Designing a minibinder against Spore-associated protein A

The target is Spore-associated protein A from Actinomycetes: MKNSLRTLLVATVACAGLGAGAVASPAVAAANPYTAKSVCGSGYYQVDRHRAPSGASTTYLMYNGSSNCVVTIKNRDVGTPTHVWASLQRQSPYAIAKDDGGPYAYYAGPVRLRAKATCVKWGGGPGSTSGSRGDLFVSGWGHCG

The starting design is a 71-residue minibinder: DRAARKAEFEALVKKHRKATQAKTEEEGKAIQPKFERVVELANQLQEAFEDGDDAKIAELLKQLREAVNSN

The predicted pose of the binder on its target:
């Protein structure tokens, strides 16, 4: 039996030229599927944040009209356990809620205290509060309403 | 005894945090209802501890334990 010749069909699609610009890469490296709102829960909204100088995490101070919630969301090594921590202190009556850190894949916290009409001190970042040389952020007393 | 319940609450929240493993959009959709339930229970528990409502603490802790330890 003789071989059949295959004809290639070439379809040319003419597109209108785009301006001189690079097509944005869709690569979303290190996207964290968790947000401060999703971790703190319904009714919470952001009132402050602190990005670690290294860029490894961002610590969020959230409020829901009655309570504060602190969470540290990882920006680097997302999905790979690394040390991150979160803390919250209430001035009056004094209380502290903290996550001393651990290897976490996505976030540290949430830590919550009722904080209406009192000042709070909040903090977090990569590393641990014990024996670590990671970025240490702890605010002064603030957010007093 | 309230102190013991507070320690269990914190341990369950930590266990849930460590077990959170969503790595794709599909995995995230599958675990989303459980995640939201644990978050809501934790919020209610925090308020119950602030109120000193031992009956509500006990009930919510039972529910949180079940939610965290289910498949």
């Amino acid at each position: 039996m003789k071989n059949s010749l295959r004809t290639l069909l070439v379809a040319t699609v003419a597109c209108a030229g785009l301006g001189a610009g690079a097509v944005a890469s869709p690569a979303v490296a290190a996207a964290n599927p968790y947000t401060a709102k999703s971790v703190c829960g319904s009714g919470y909204y952001q009132v402050d944040r602190h990005r670690a100088p290294s860029g490894a995490s961002t610590t969020y101070l959230m409020y829901n009209g009655s309570s504060n919630c602190v969470v540290t969301i990882k920006n680097r090594d997302v999905g790979t356990p690394t040390h991150v921590w979160a803390s919250l202190q209430r001035q009056s009556p004094y209380a502290i809620a903290k996550d001393d850190g651990g290897p976490y894949a996505y976030y540290a916290g949430p830590v919550r205290l009722r904080a209406k009409a009192t000042c709070v001190k909040w903090g977090g970042g990569p590393g641990s509060t014990s024996g670590s040389r990671g970025d240490l952020f702890v605010s002064g007393w603030g957010h007093c309403g | 005894d309230r102190a013991a319940r507070k320690a269990e609450f914190e341990a369950l929240v930590k266990k849930h945090r460590k077990a959170t493993q969503a790595k794709t959009e599909e995995e995230g959709k599958a675990i989303q209802p459980k995640f939201e339930r644990v978050v809501e229970l934790a919020n209610q528990l925090q308020e119950a501890f602030e109120d000193g409502d031992d009956a509500k603490i006990a009930e919510l802790l039972k529910q949180l334990r079940e939610a965290v330890n289910s498949n």

At one end of the site, target loops present Pro33, Tyr34, Tyr104, Tyr106 and Tyr107. At the other, target strands carry the basic Arg90, Arg112 and Arg114. In the binder's first helix, Arg17 forms a salt bridge with target Asp99. In its second, Phe35 rests on target Tyr34, Ser38 and Val39, while binder Asn43, Gln46, Glu47, Glu50 and Asp51 meet the basic patch. All structures and binding effects here are computed by a model, not measured.

1. G28L greatly improves predicted binding over the starting design and is carried forward. Gly28, in the binder's second helix, has no lasting target contact, whereas leucine lies against target Tyr34 and Tyr106. Binder Glu25 also reaches target Pro33, although binder Arg17 loses some contacts. Leucine probably helps by covering aromatic surface, and it also suits a helix better than glycine.

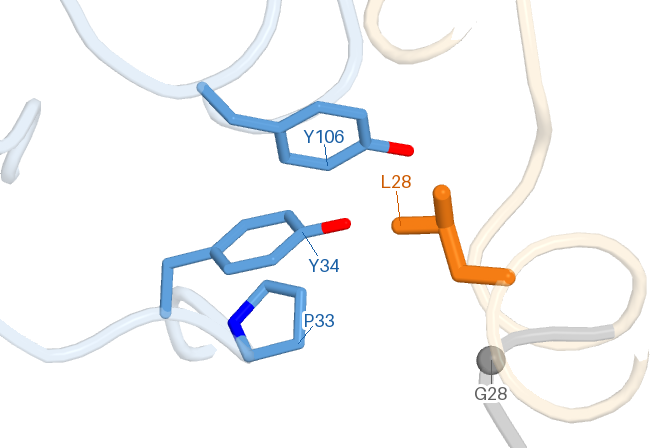
G28L, with the old residue gray, the new one orange, and target Pro33, Tyr34 and Tyr106 blue. Dashes in these pictures mark polar contacts in a single prediction; a bond that most other predictions lack is treated as absent in the text.

2. R17V+Q46I ranks far below the best design so far, and the binder cannot be placed reliably. The substitutions remove Arg17's salt bridge to target Asp99 and Gln46's hydrogen bond to target Ser67. Nonpolar side chains can replace neither, so either loss could matter.

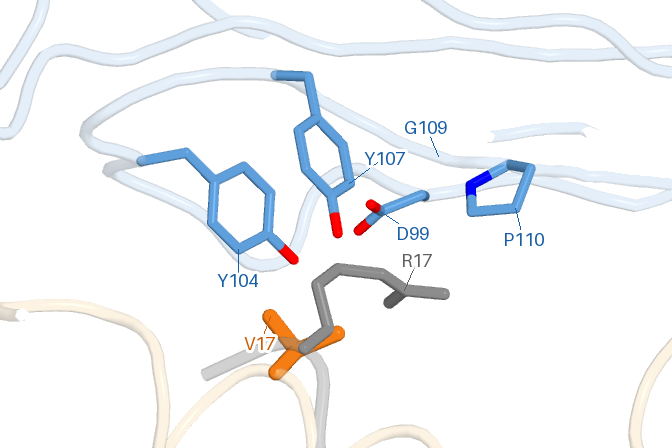
R17V overlaid on the earlier pose, near target Asp99, Tyr104 and Gly109.

3. E50W reduces predicted binding. Binder Glu50 pairs with target Arg90 and hydrogen-bonds to the backbone of target Arg114. Tryptophan instead lies across target Arg112, Leu113 and Arg114, while binder Asn43 and Gln46 lose contacts. Added bulk seems a poor exchange for a charge that complements this patch.

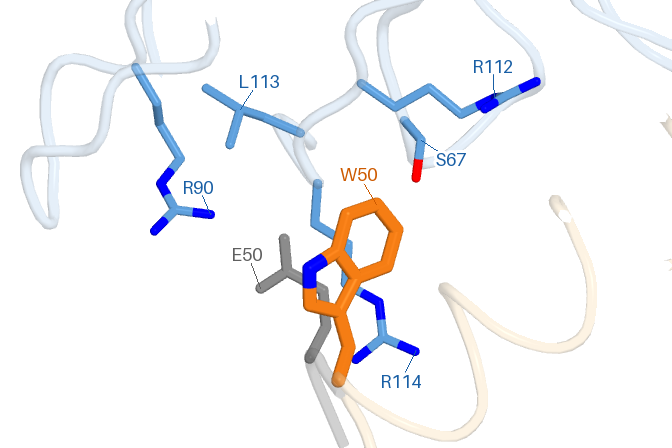
E50W beside target Arg90, Arg112, Leu113 and Arg114.

4. For K23R, the predicted effect is negative. This position, in the loop between the binder's first two helices, bonds to target Tyr106 through its backbone with either residue. Binder Arg17 and Thr20 gain contacts while binder Glu25 leaves target Pro33, a mixed picture that does not clearly explain the result.

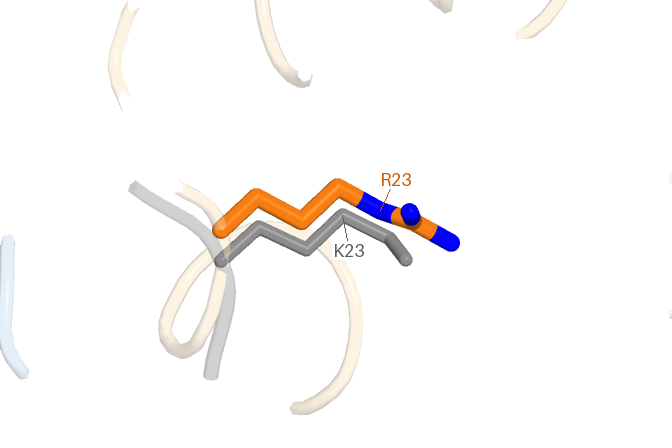
K23R, with no target residue close enough to draw.

5. F35I+N43D is computed to be strongly unfavorable, leaving the binding arrangement uncertain. Binder Phe35 had contacted target Tyr34, Val39 and Tyr107, and binder Asn43 had hydrogen-bonded to target Arg112 and the Cys40 backbone. Isoleucine lacks the broad ring and aspartate lacks the amide hydrogen-bond donor; either could be responsible.

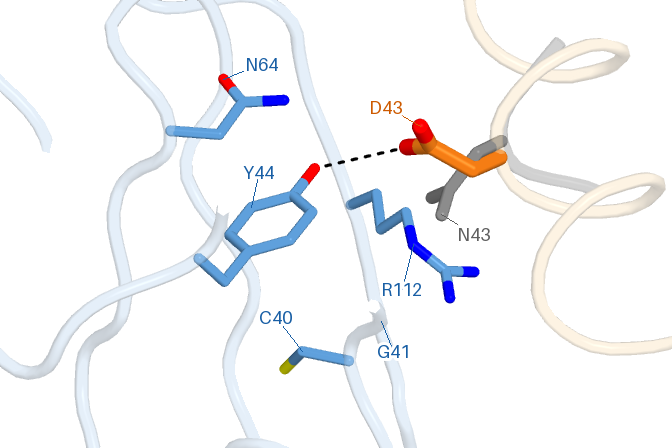
N43D near target Cys40, Tyr44 and Arg112.

6. K23T+E40K ranks lower. Thr23 adds a hydrogen bond to target Tyr106, while Lys40 loses Glu40's glancing contact with target Ser42. Binder Leu28 shifts from target Tyr106 to Pro33, and binder Gln46 releases target Ser67. The added bond apparently does not offset the other changes.

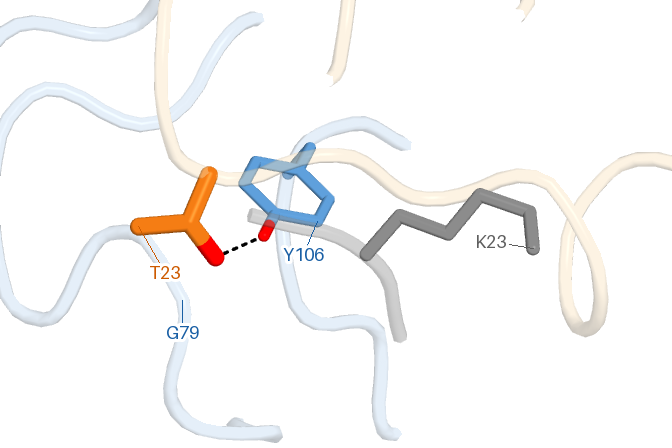
K23T near target Gly79 and Tyr106, with the old binder overlaid on the new pose.

7. L28M+F35Y+A42E leaves predicted binding essentially unchanged and is not kept. Met28 retains target Tyr34 but loses Tyr106, and Tyr35 hydrogen-bonds to target Tyr107 but loses Val39. Glu42 forms a salt bridge with target Arg112, which alanine hardly reached. Gains and losses may cancel.

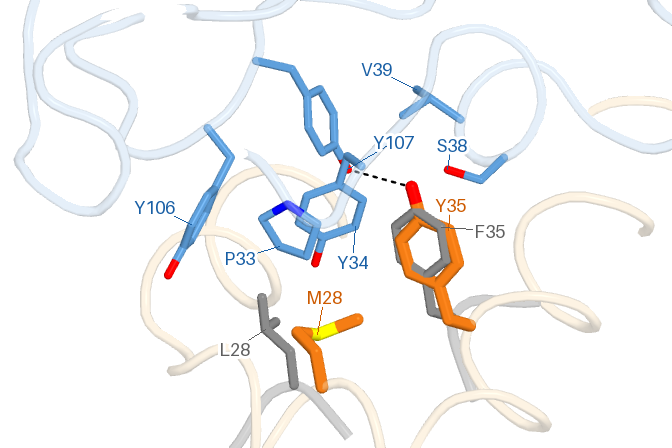
F35Y and L28M with target Tyr34, Val39, Tyr106 and Tyr107.

8. With R17V+T24I+L28Q, predicted binding is sharply reduced and no dependable complex emerges. Binder Thr24 only grazed target Tyr106, so the likelier causes are removing Arg17's salt bridge to target Asp99 and putting polar glutamine where Leu28 covered the target's tyrosines.

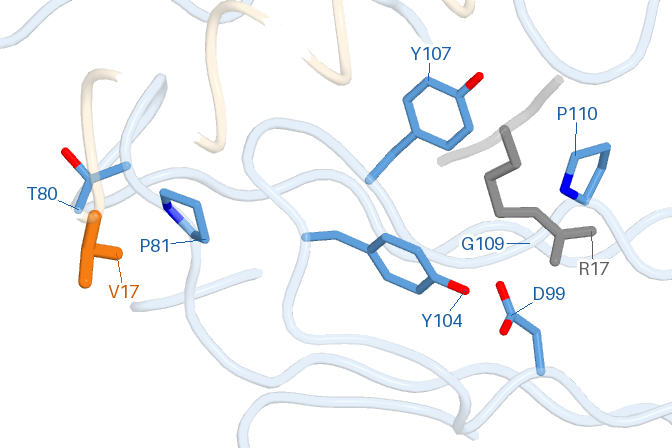
R17V superimposed on the earlier pose, with target Asp99, Tyr104 and Tyr107.

9. K14T ranks about the same and is not carried forward. Neither lysine nor threonine at this first-helix position makes steady contact with the target, which fits the neutral result.

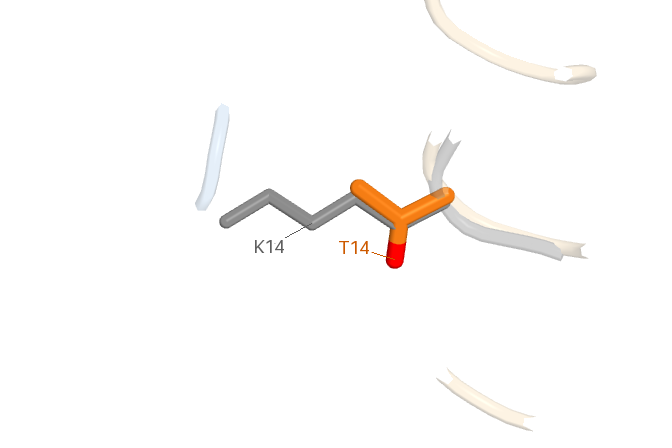
K14T, with no target residue near enough to show.

10. K23V+E25P+Q46L has a positive predicted effect and becomes the best design so far. Val23 keeps the backbone bond to target Tyr106, and Pro25 takes over the contact with target Pro33. Leu46 gives up glutamine's bond to target Ser67 and lies against target Arg112 and Leu113. Binder Thr20 gains hydrogen bonds to target Tyr34 and Tyr107, though binder Leu28 leaves target Tyr106. Proline may steady the start of the second helix, and leucine may suit the hydrocarbon stem of arginine, but their contributions cannot be separated.

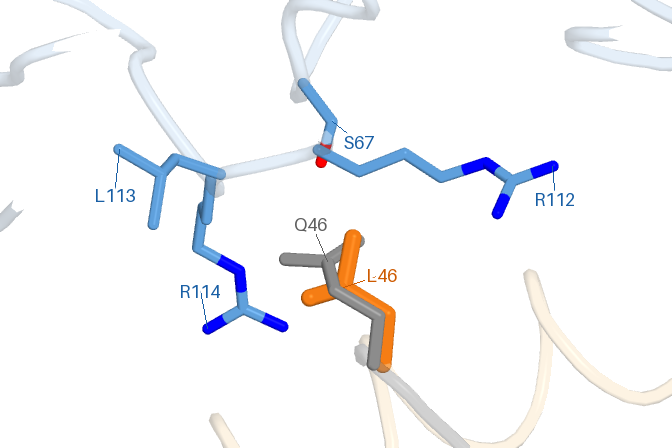
Q46L beside target Ser67, Arg112 and Leu113.

11. Q21R+V39R ranks far lower, without a trustworthy placement. Binder Gln21 had nestled against target Tyr104 and Tyr107 and hydrogen-bonded to the target backbone from Ala105 to Tyr107. Binder Val39 had skimmed target Ser38 to Gly41 and Arg112. Arginine may break the network at position 21, or bring crowding and charge repulsion at position 39.

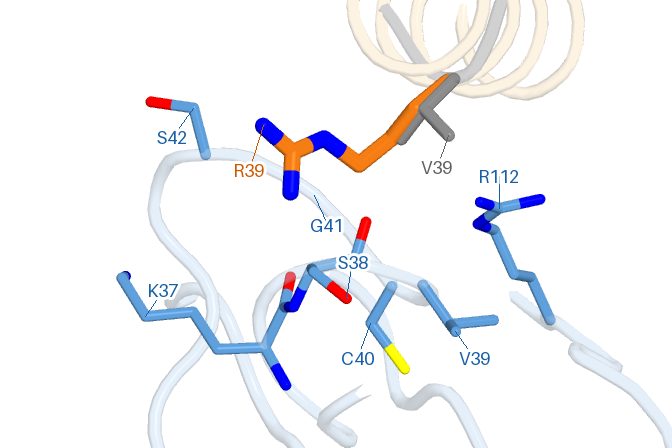
V39R overlaid on the earlier pose, near target Ser38, Cys40 and Arg112.

12. The predicted effect of T20L+E47Q+E50W is strongly negative, and the binder's position becomes uncertain. Leucine removes the hydroxyl that bonded to target Tyr107, while the other substitutions remove the charges paired with target Arg114 and Arg90. E50W was already unfavorable alone, so it plausibly contributes.

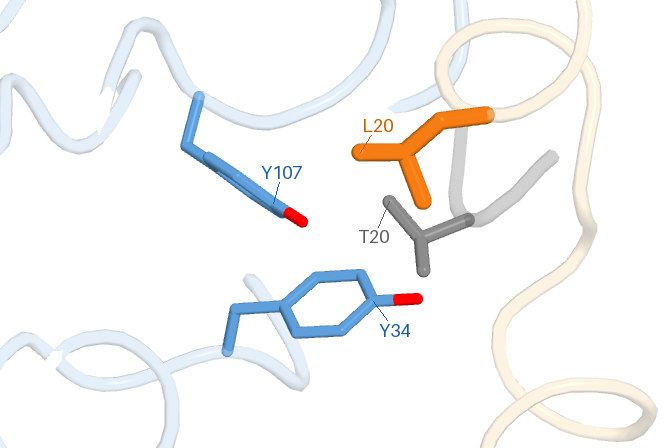
T20L laid onto the earlier pose, with target Tyr34 and Tyr107.

13. A19L is computed to be neutral and is not kept. Although its neighbors in the first helix touch the target, position 19 has no lasting contact as alanine or leucine. Extra hydrophobic surface seems to offer little without a partner.

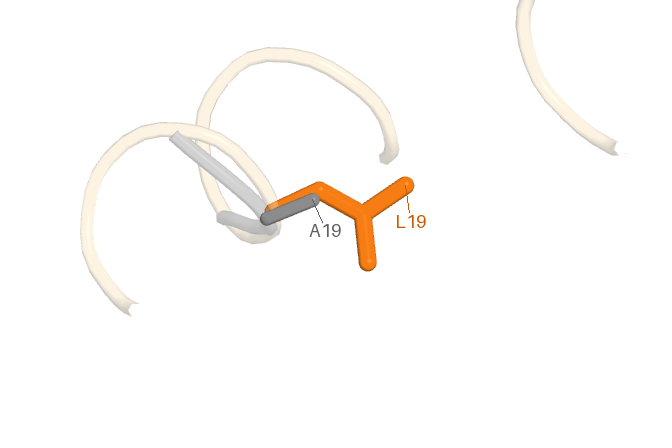
A19L, with no target residue within drawing range.

14. P25M+L28M+F35W greatly reduces predicted binding. The new side chains keep their predecessors' partners, and Met25 adds target Tyr106, but binder Thr20 stops resting against target Tyr34 and Tyr107. Larger residues may disturb the fit, though the contacts hardly explain so large a drop.

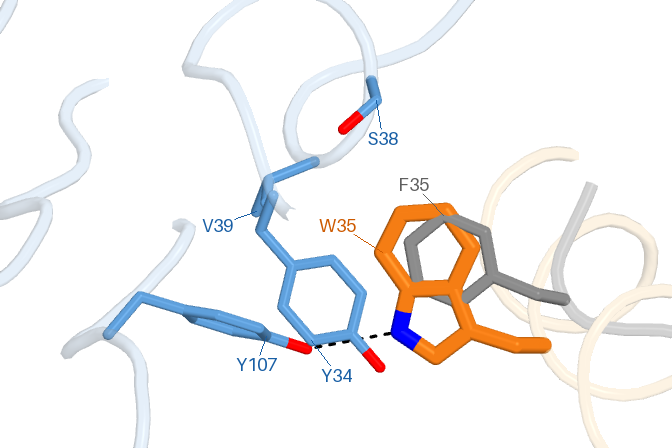
F35W with target Tyr34, Ser38, Val39 and Tyr107.

15. T20S+A42E ranks higher, and both substitutions are carried forward. Ser20 preserves threonine's hydrogen bonds to target Tyr34 and Tyr107 while giving up its packing against Tyr34. Glu42 turns alanine's marginal contact with target Arg112 into a salt bridge. That bridge is a plausible cause, but it also appeared in design 7 without a net gain, and neither substitution is tested alone.

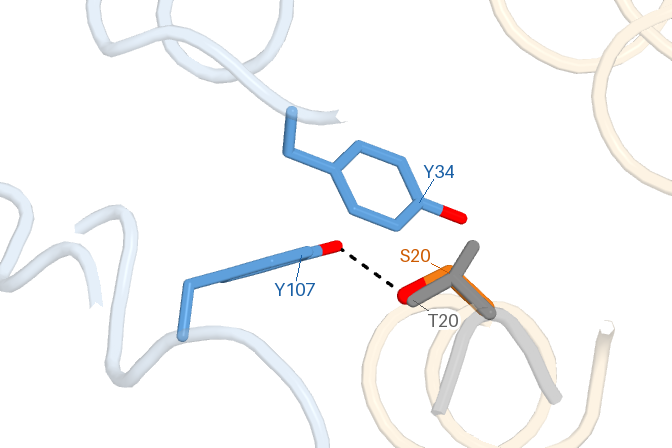
T20S beside target Tyr34 and Tyr107.

16. F35L+E36F+E42Y is computed to be highly unfavorable, with no reliable arrangement of the complex. Binder Glu36 had no steady partner, so suspicion falls on losing Phe35's ring against target Tyr34, Ser38 and Val39, and Glu42's charge opposite target Arg112.

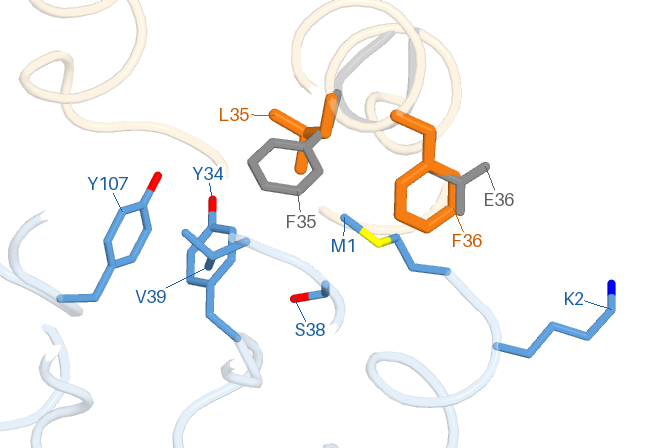
F35L and E36F overlaid on the earlier pose, near target Tyr34, Ser38 and Val39.

17. L46K reduces predicted binding. Like leucine, lysine lies along target Arg112, and it adds a hydrogen bond to that residue's backbone. However, binder Arg17 loses target Asp99 and Tyr104 and sits near the like charge of target Arg112. The lost salt bridge and extra positive charge at a basic patch probably outweigh the new bond.

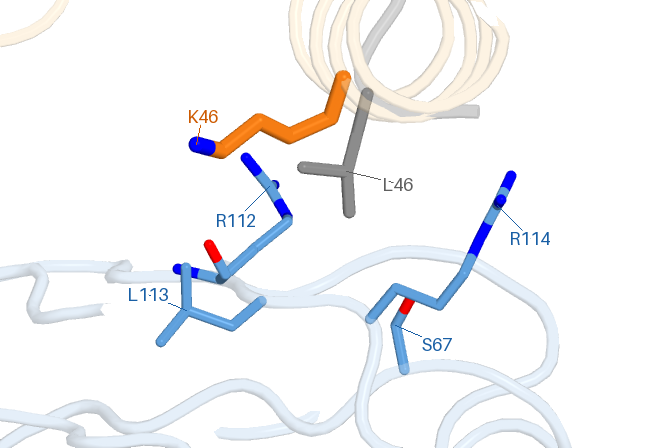
L46K with target Ser67, Arg112, Leu113 and Arg114.

The best design overall is design 15, which carries T20S+K23V+E25P+G28L+A42E+Q46L, ranks far above the start and has a confidently predicted interface: DRAARKAEFEALVKKHRKASQAVTPEELKAIQPKFERVVELENQLLEAFEDGDDAKIAELLKQLREAVNSN

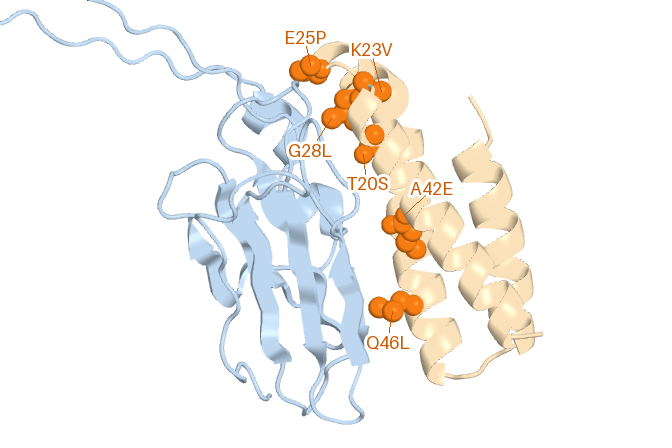
The final complex, with the target pale blue, the binder pale orange and side chains that differ from the start as orange spheres.

At the target's tyrosine-rich end, the predictions favor closely fitting nonpolar side chains on the binder: Leu28, the clearest single gain, together with Pro25 and Phe35. They also favor a small hydroxyl residue at binder position 20, Gln21 against the target's loop backbone, and Arg17 opposite target Asp99. At the basic end, they favor acidic residues at binder positions 42, 47, 50 and 51, with hydrogen-bonding Asn43 and nonpolar Leu46. Many of these preferences rest on combined substitutions, and that for Asp51 on contacts alone. The predictions argue against adding positive charge near the target's arginines, trading salt bridges for bulk, or replacing binder Phe35 with an aliphatic residue or tryptophan, though these last changes were only tried in combinations.